A phenylalanine on a β-strand is the landmark of this site on a bacterial MOSC domain-containing protein, and the binder facing it is a nanobody (VHH). Every structure and binding effect described here is a computed prediction, and nothing has been measured.

Target sequence: MDTIGTIKEIWRYPVSSLGGELCNEAVVGSDGIQGDRQYALFDIVSGSVAAPEKEPRWRPALFLKSVIDADGVKIGFPDGLWLYLTDPQLPPMLSKHFGFDVAVGRYAETDARTASLPRVSNRYCLAPIHLMTTASLKELERLVSSAKIDRRRFRPNIVVEGKMEAGFAEMRWIGETIKFGELVCKVSEPAKRCGMTLVAQPGLDEEAEILRTIIRHASRSLGVYCEVVKPGRVHAGATVSPDAAPSRSMTRASSLGD

Starting nanobody: ELQLVESGGGLVQAGGSLTVSCAASGFTFSSYWMHWSRQAPGKERELVATIDTDGSAYYADTVKGRFTISRDNAKNTLYLQMNSLKPEDTAMYYCARFEVGDGAPYYWGQGTQVTVSG

The two are predicted to dock like this:
């Protein structure tokens, strides 16, 4: 069996806590998908970073969208307005959307065009890649009788489709090395789910039963996190296969005692 | 080397006015958001005012309408004009490059003391 499946979807979330974008392709470096989660919203007066999963006042963030085009990162509002991150109209429009003073900041030096944005420290960094399978989505849908399961609730980077066993298929891949075309990743651990999964988004109502079901039937985890072994470009439709190369013995010569 | 030097503090009567300033060097001042914070004895540091690169200003509720933050990018200088001063404004005032998040190292100088009597 030379193929686990194919890449069905590639997702990128340029601004943390906002809706993301479907991509036909992406460049994946050692730190994850290029352009993923490089910016954040913050409360100008308090200096605190947006946290829709913790604070209800931040939940309107999930009704904003972020995308990258040739001119940079831009934020989309529910009325169809789009503004680039350095547009002087962006802070007033964000503040109107949230009802308090909000602006955008940058986690790192990512683009000279956004160097004027304030630096945001303490980036919460779980892993370079969040991977899910359509099998896991179908299994959750079978277990939850109240709603169709939408992957946007789980904010994956890569969604794999193919001939795989029913159930939470990617959980069986933990510890394995997997090829996504040129990209090679090691599946490291389950992706723990939090209150973000129940928060409303465009077209998705608040739904607590989804998280309860994940807690009861999937040990509070859906999808897996991956570390990047070999950077590379990925494309929707690319084959996904086990890496047949012998695993190197790592007695933790460099970092990887894990 | 990045340096921020606050000055202009002093003793002022309640209801009075005072301007403090901050001279910046060692970085491209015009490219960064800047802020003033203050710390009274026994209190946590609080953000007072923030100014973006275009001169738009944001204030804590406790100082709105009384304080004005401004910048002169040609002189690499940040200002805080404080009017209608109250005894509770007594604090050490610090300028910094504005950074977001817990534990951000935004303090860069020794500050300038403002004491409001009366």
């Amino acid at each position: 069996m030379d193929t686990i499946g194919t890449i069905k979807e590639i997702w990128r979330y340029p601004v943390s806590s906002l809706g993301g974008e479907l991509c036909n392709e992406a460049v994946v470096g050692s730190d994850g998908i290029q352009g993923d989660r490089q910016y954040a919203l913050f409360d100008i007066v308090s200096g605190s970073v947006a946290a829709p999963e913790k604070e209800p006042r931040w939940r309107p963030a999930l009704f904003l969208k972020s995308v990258i085009d040739a001119d940079g990162v831009k934020i989309g509002f529910p009325d169809g307005l789009w503004l680039y991150l350095t547009d002087p109209q962006l802070p007033p429009m964000l503040s109107k959307h949230f009802g308090f003073d909000v602006a955008v900041g940058r986690y790192a030096e990512t683009d000279a065009r956004t160097a004027s944005l304030p630096r945001v420290s303490n980036r919460y960094c779980l892993a370079p890649i969040h991977l899910m399978t359509t099998a896991s989505l179908k299994e959750l849908e079978r277990l939850v009788s109240s709603a169709k399961i939408d992957r946007r609730r789980f904010r994956p980077n890569i969604v794999v489709e193919g001939k795989m066993e029913a159930g939470f298929a990617e959980m069986r891949w933990i510890g394995e090395t997997i090829k996504f075309g040129e990209l090679v990743c090691k599946v490291s651990e389950p992706a723990k789910r939090c209150g973000m999964t129940l928060v409303a988004q465009p077209g998705l109502d608040e739904e607590a039963e989804i998280l309860r079901t994940i807690i009861r039937h999937a040990s509070r985890s859906l999808g897996v996190y991956c570390e990047v072994v070999k950077p590379g470009r990925v494309h929707a439709g690319a084959t996904v296969s086990p890496d047949a190369a012998p695993s190197r013995s790592m007695t933790r010569a460099s970092s990887l005692g894990d | 080397e990045l340096q921020l030097v606050e000055s202009g503090g002093g003793l002022v009567q309640a209801g009075g006015s005072l301007t403090v300033s901050c001279a910046a060097s060692g970085f491209t001042f015009s490219s960064y958001w800047m802020h003033w914070s203050r710390q009274a004895p026994g209190k946590e540091r609080e953000l007072v005012a923030t100014i973006d690169t275009d001169g738009s200003a944001y204030y804590a509720d406790t100082v709105k309408g009384r304080f004005t933050i401004s910048r002169d990018n040609a002189k690499n200088t940040l200002y805080l004009q404080m009017n209608s001063l109250k005894p509770e404004d007594t604090a050490m005032y610090y300028c910094a490059r504005f950074e977001v998040g817990d534990g951000a190292p935004y303090y860069w100088g020794q500050g300038t003391q403002v004491t409001v009597s009366g």

Numbering runs sequentially along each chain and follows no antibody scheme. The phenylalanine is target F42, which forms a largely nonpolar surface with strand residue A103 and loop residues I44, P118 and V120. The starting nanobody covers it with W33 from CDR1, T50 and Y58 from CDR2, and F98 and V100 from CDR3. All mutations are in the nanobody, and each trial is compared with the parent, meaning the best design so far.

## Trial 1: S31D and F98I

With S31D in CDR1 and F98I in CDR3, the modelled interaction gets weaker. In the parent, S31 only grazes target A115, while the F98 ring lies against target F42. The variant has no reliable placement on the target, so its contacts cannot be read. Either the added charge or the reshaped hydrophobic side chain could be responsible, and neither is kept.

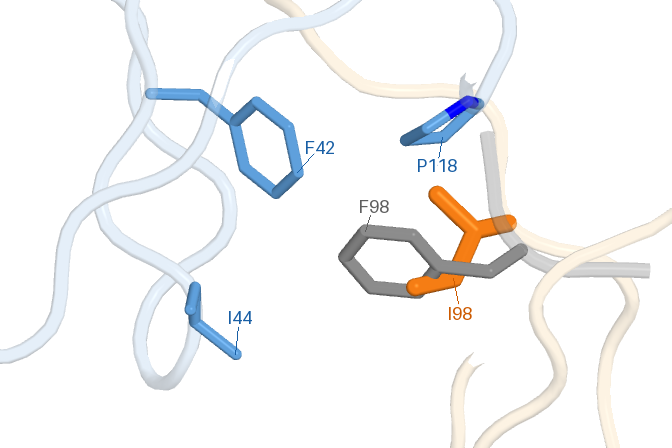
F98I near target F42, I44 and P118, with the old side chain in gray, the new one in orange and target residues in blue. Dashes in these pictures mark polar contacts in a single prediction; the text follows the consensus of the predictions, so the two can differ.

## Trial 2: F98I

F98I alone is expected to give a much weaker binder. The parent's ring contact with target F42 gives way to a complex with no dependable arrangement, so this mutation does harm without S31D. Isoleucine is still hydrophobic, which suggests a problem of shape: it branches right beside the backbone and may fit poorly against F42. The parent stays.

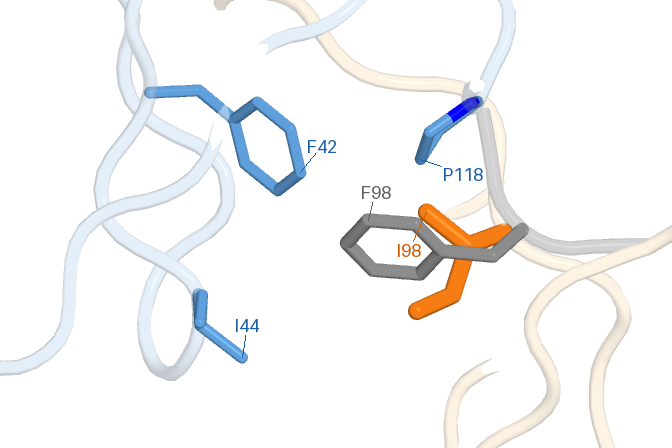
F98I shown with target F42, I44 and P118.

## Trial 3: A104D

A104D in CDR3 leaves the modelled interaction essentially unchanged. The alanine brushes target S121, whereas the aspartate makes no consistent contact, and the hydrogen bond from the backbone of binder D102 to target N122 disappears as well. Neither contact seems to contribute much. With nothing gained, the mutation is dropped.

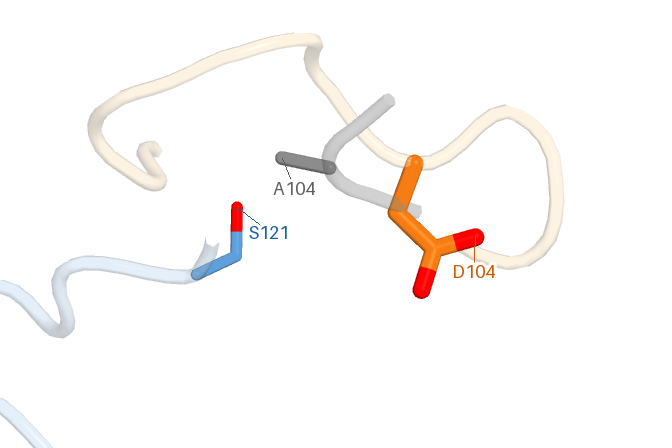
A104D shown with target S121.

## Trial 4: S31N and E99H

When S31N in CDR1 is paired with E99H in CDR3, the modelled interface deteriorates sharply. Both original residues are peripheral, with S31 just reaching target A115 and E99 just reaching target R119, yet the variant cannot be placed with confidence. Such light contacts do not explain the loss. Glutamate may offer a useful negative charge near the arginine or support the shape of CDR3, but the two mutations are not separated, and both are discarded.

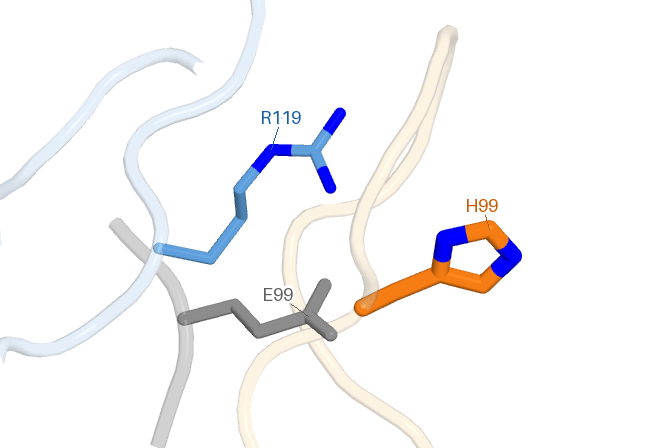
E99H near target R119, with the variant laid onto the parent's pose.

## Trial 5: W33Y

W33Y in CDR1 makes the modelled interaction far weaker. The tryptophan spans target F42, I44, A103 and P118 and donates a hydrogen bond to the backbone of target S116. With tyrosine, no convincing bound arrangement emerges. The smaller ring probably cannot cover the same nonpolar surface while also positioning a hydrogen bond donor, so being aromatic is not enough. W33 stays.

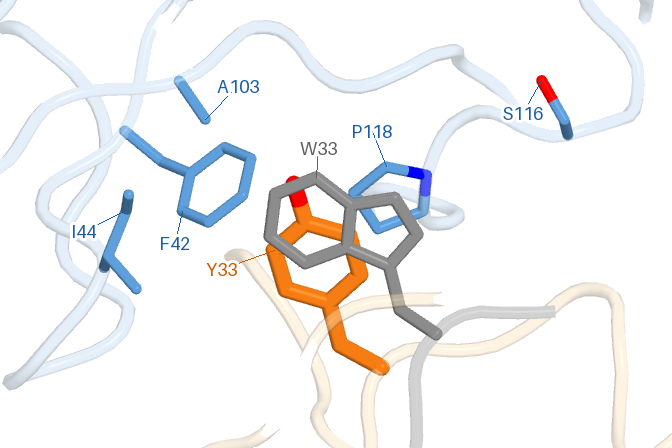
W33Y among target F42, I44, A103, S116 and P118.

## Trial 6: D54G

With D54G in CDR2, the modelled interface improves. Neither the aspartate nor the glycine holds a steady contact with the target, so the contacts offer no explanation. Glycine allows backbone angles that other residues disfavor and may ease the CDR2 turn, or removing a negative charge may help. D54G is carried forward in the new parent.

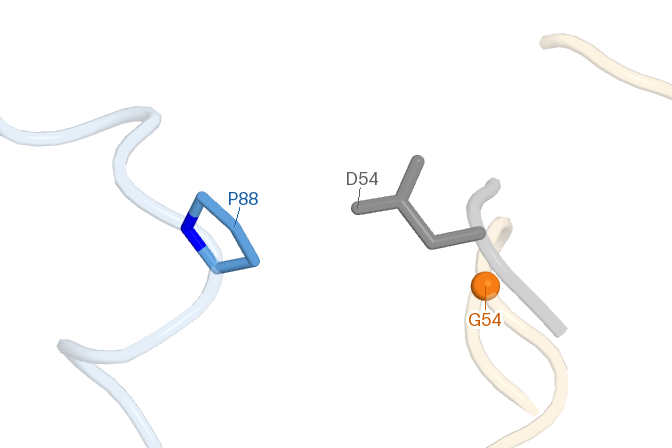
D54G shown with target P88.

## Trial 7: A57G and F98L

The variant carrying A57G in CDR2 and F98L in CDR3 is expected to be a stronger binder. Position 57 has no lasting target contact before or after. F98 rests on target F42 and P118 in this parent, and leucine keeps those partners.

An aromatic ring is therefore not required at 98 in the model. Leucine, like phenylalanine, branches one carbon farther from the backbone than isoleucine, which may explain the contrast with trial 2, although the background also differs. The gain cannot be assigned to either mutation alone, and both join the parent.

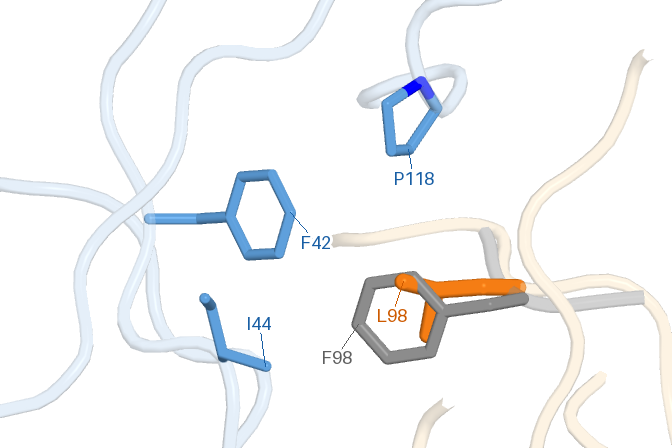
F98L shown with target F42, I44 and P118.

## Trial 8: S31Q and W33S

After S31Q and W33S, both in CDR1, the modelled interaction gets much weaker. In the parent, S31 skims target A115 and S116, while W33 sits against target I44, A103 and P118. The variant finds no trustworthy position. Serine removes nearly all of the tryptophan's nonpolar surface, and trial 5 makes that the likelier cause, though S31Q may contribute. Neither is retained.

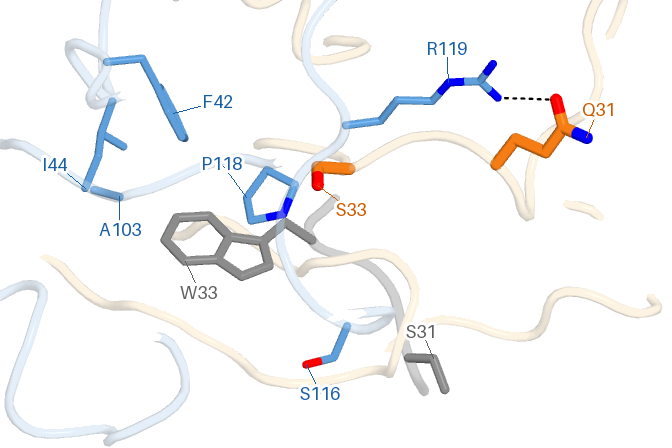
W33S and S31Q with target F42, I44, A103, S116, P118 and R119.

## Trial 9: Y58F and D102Y

Combining Y58F in CDR2 with D102Y in CDR3 makes the modelled interface deteriorate severely. Phenylalanine still lies against target I44 and D101, as the tyrosine does. At binder position 102, a backbone hydrogen bond to target S121 is reduced to a glancing contact.

A side-chain swap can break a backbone bond by shifting the loop, and a bulky tyrosine may do that here. The missing hydroxyl at 58 could matter too. The parent is unchanged.

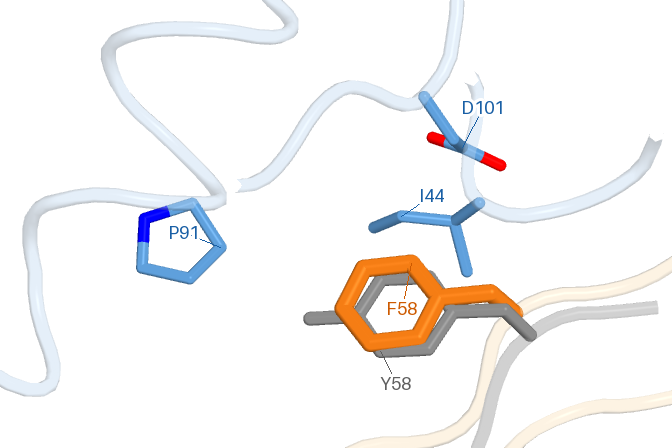
Y58F shown with target I44, P91 and D101.

## Trial 10: Y58E and G101H

Y58E in CDR2 together with G101H in CDR3 is expected to produce a far weaker binder. The parent's Y58 leans on target I44 and D101, and its G101 lightly meets target G47, V49 and S121. The variant's placement is too uncertain to give contacts. Glutamate would put a negative charge beside a hydrophobic residue and an aspartate, while histidine could crowd the space around the glycine. Either could account for the result, and both are left behind.

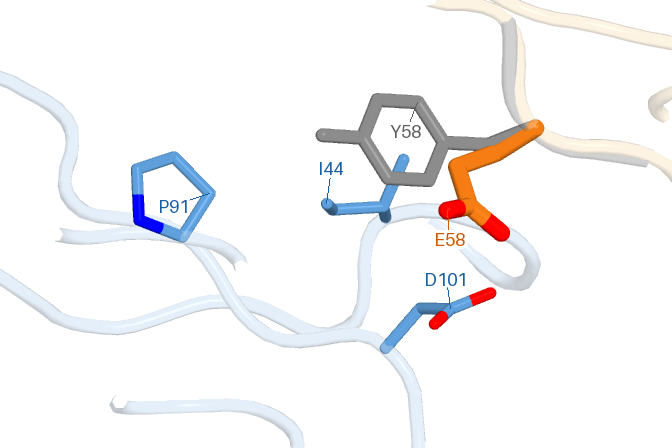
Y58E near target I44, P91 and D101, with the variant overlaid on the parent's pose.

## Trial 11: S56I and Y58F

With S56I and Y58F, both in CDR2, the modelled interaction gets weaker. Position 56 makes no stable target contact as serine or isoleucine. F58 keeps target I44 but this time loses target D101. Both variants containing Y58F fare worse, which hints that the hydroxyl suits this polar edge of the site, but Y58F is never tested alone. The parent keeps S56 and Y58.

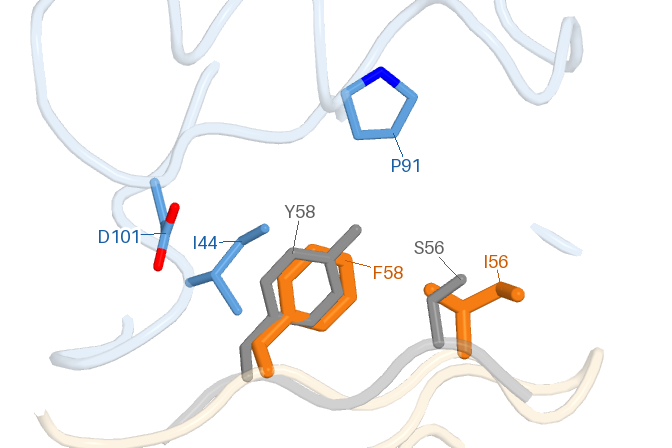
Y58F and S56I with target I44, P91 and D101.

## Trial 12: V100D

V100D in CDR3 causes a large deterioration of the modelled interface. The valine side chain nestles against target F42 and V120, while its backbone hydrogen bonds to the backbones of target R119 and S121, with a further bond to S121. The aspartate variant has no credible bound pose. Burying a charge on that nonpolar surface is probably costly enough to disrupt the backbone pairing too. V100 stays.

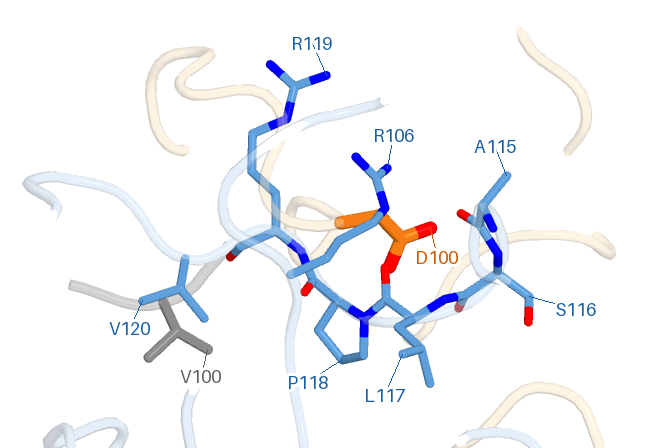
V100D overlaid on the parent's pose, with target R106 and the stretch from A115 to V120.

## Trial 13: A104T and Y106Q

With A104T and Y106Q, both in CDR3, the modelled interaction gets stronger. Threonine gives up the alanine's faint contact with target S121, and position 106 has no steady partner on the target in either form. No new contact accounts for the gain. An effect on the conformation of CDR3 is possible, from either mutation or both, and the pair is carried forward.

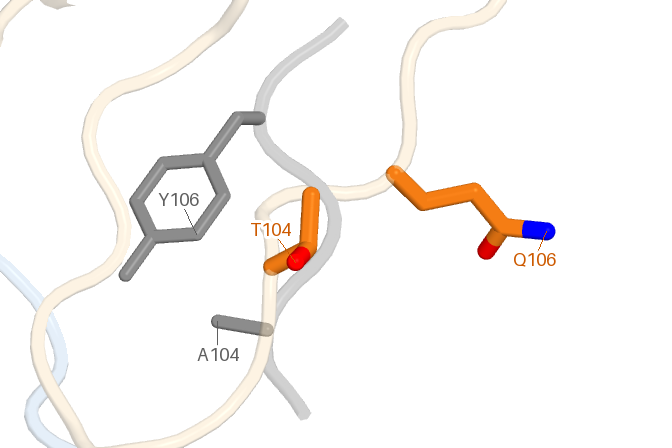
Y106Q and A104T, with the old binder laid onto the new pose.

## Trial 14: S31D

S31D in CDR1, now on its own, is expected to make a weaker binder. Serine and aspartate both only graze target S116. The differences appear elsewhere: binder W33 gains contact with target F42, while the backbone of binder V100 loses a hydrogen bond to target S121. The charge may shift how the nanobody sits, at a net cost to the CDR3 pairing. The parent stays.

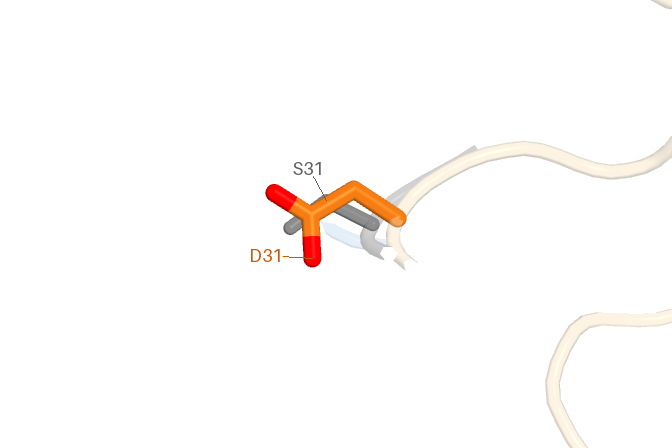
Close-up of S31D in the nanobody.

## The resulting design

The best design overall comes from trial 13 and carries D54G, A57G, F98L, A104T and Y106Q. It is expected to be a much stronger binder than the start, although its predicted interface is only moderately confident.

Final nanobody: ELQLVESGGGLVQAGGSLTVSCAASGFTFSSYWMHWSRQAPGKERELVATIDTGGSGYYADTVKGRFTISRDNAKNTLYLQMNSLKPEDTAMYYCARLEVGDGTPQYWGQGTQVTVSG

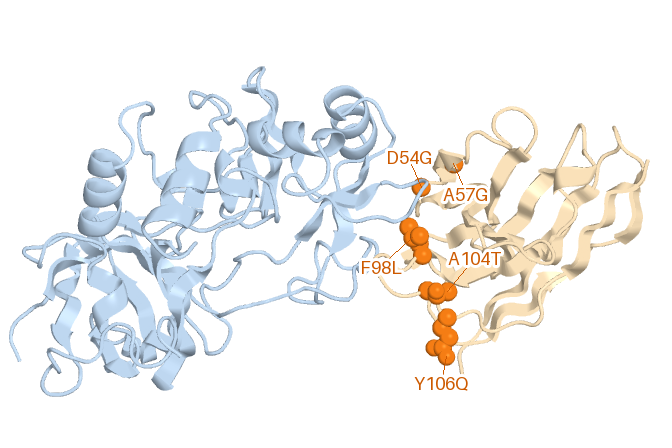
The whole final complex, with the target in pale blue, the binder in pale orange and side chains that differ from the start as orange spheres.

## What this target wants

The predictions favor well-fitted hydrophobic side chains backed by main-chain hydrogen bonds. Binder W33 supplies a broad ring over target I44, A103 and P118, and L98 fits against target F42 and P118. V100 combines a small nonpolar side chain on target F42 and V120 with backbone pairing to R119 and S121. Y58 bridges target I44 and D101, with binder T50 also on I44 and framework L47 on target V45.

Around that core, the favored designs have glycines at 54 and 57 and the T104/Q106 pair, none in steady contact with the target, so loop positions outside the contact surface are worth varying. The predictions argue against shrinking W33, placing isoleucine at 98, or putting aspartate at 100 or 31. They also favor leaving Y58, E99, G101 and D102 of the binder alone, though that evidence comes only from paired mutations.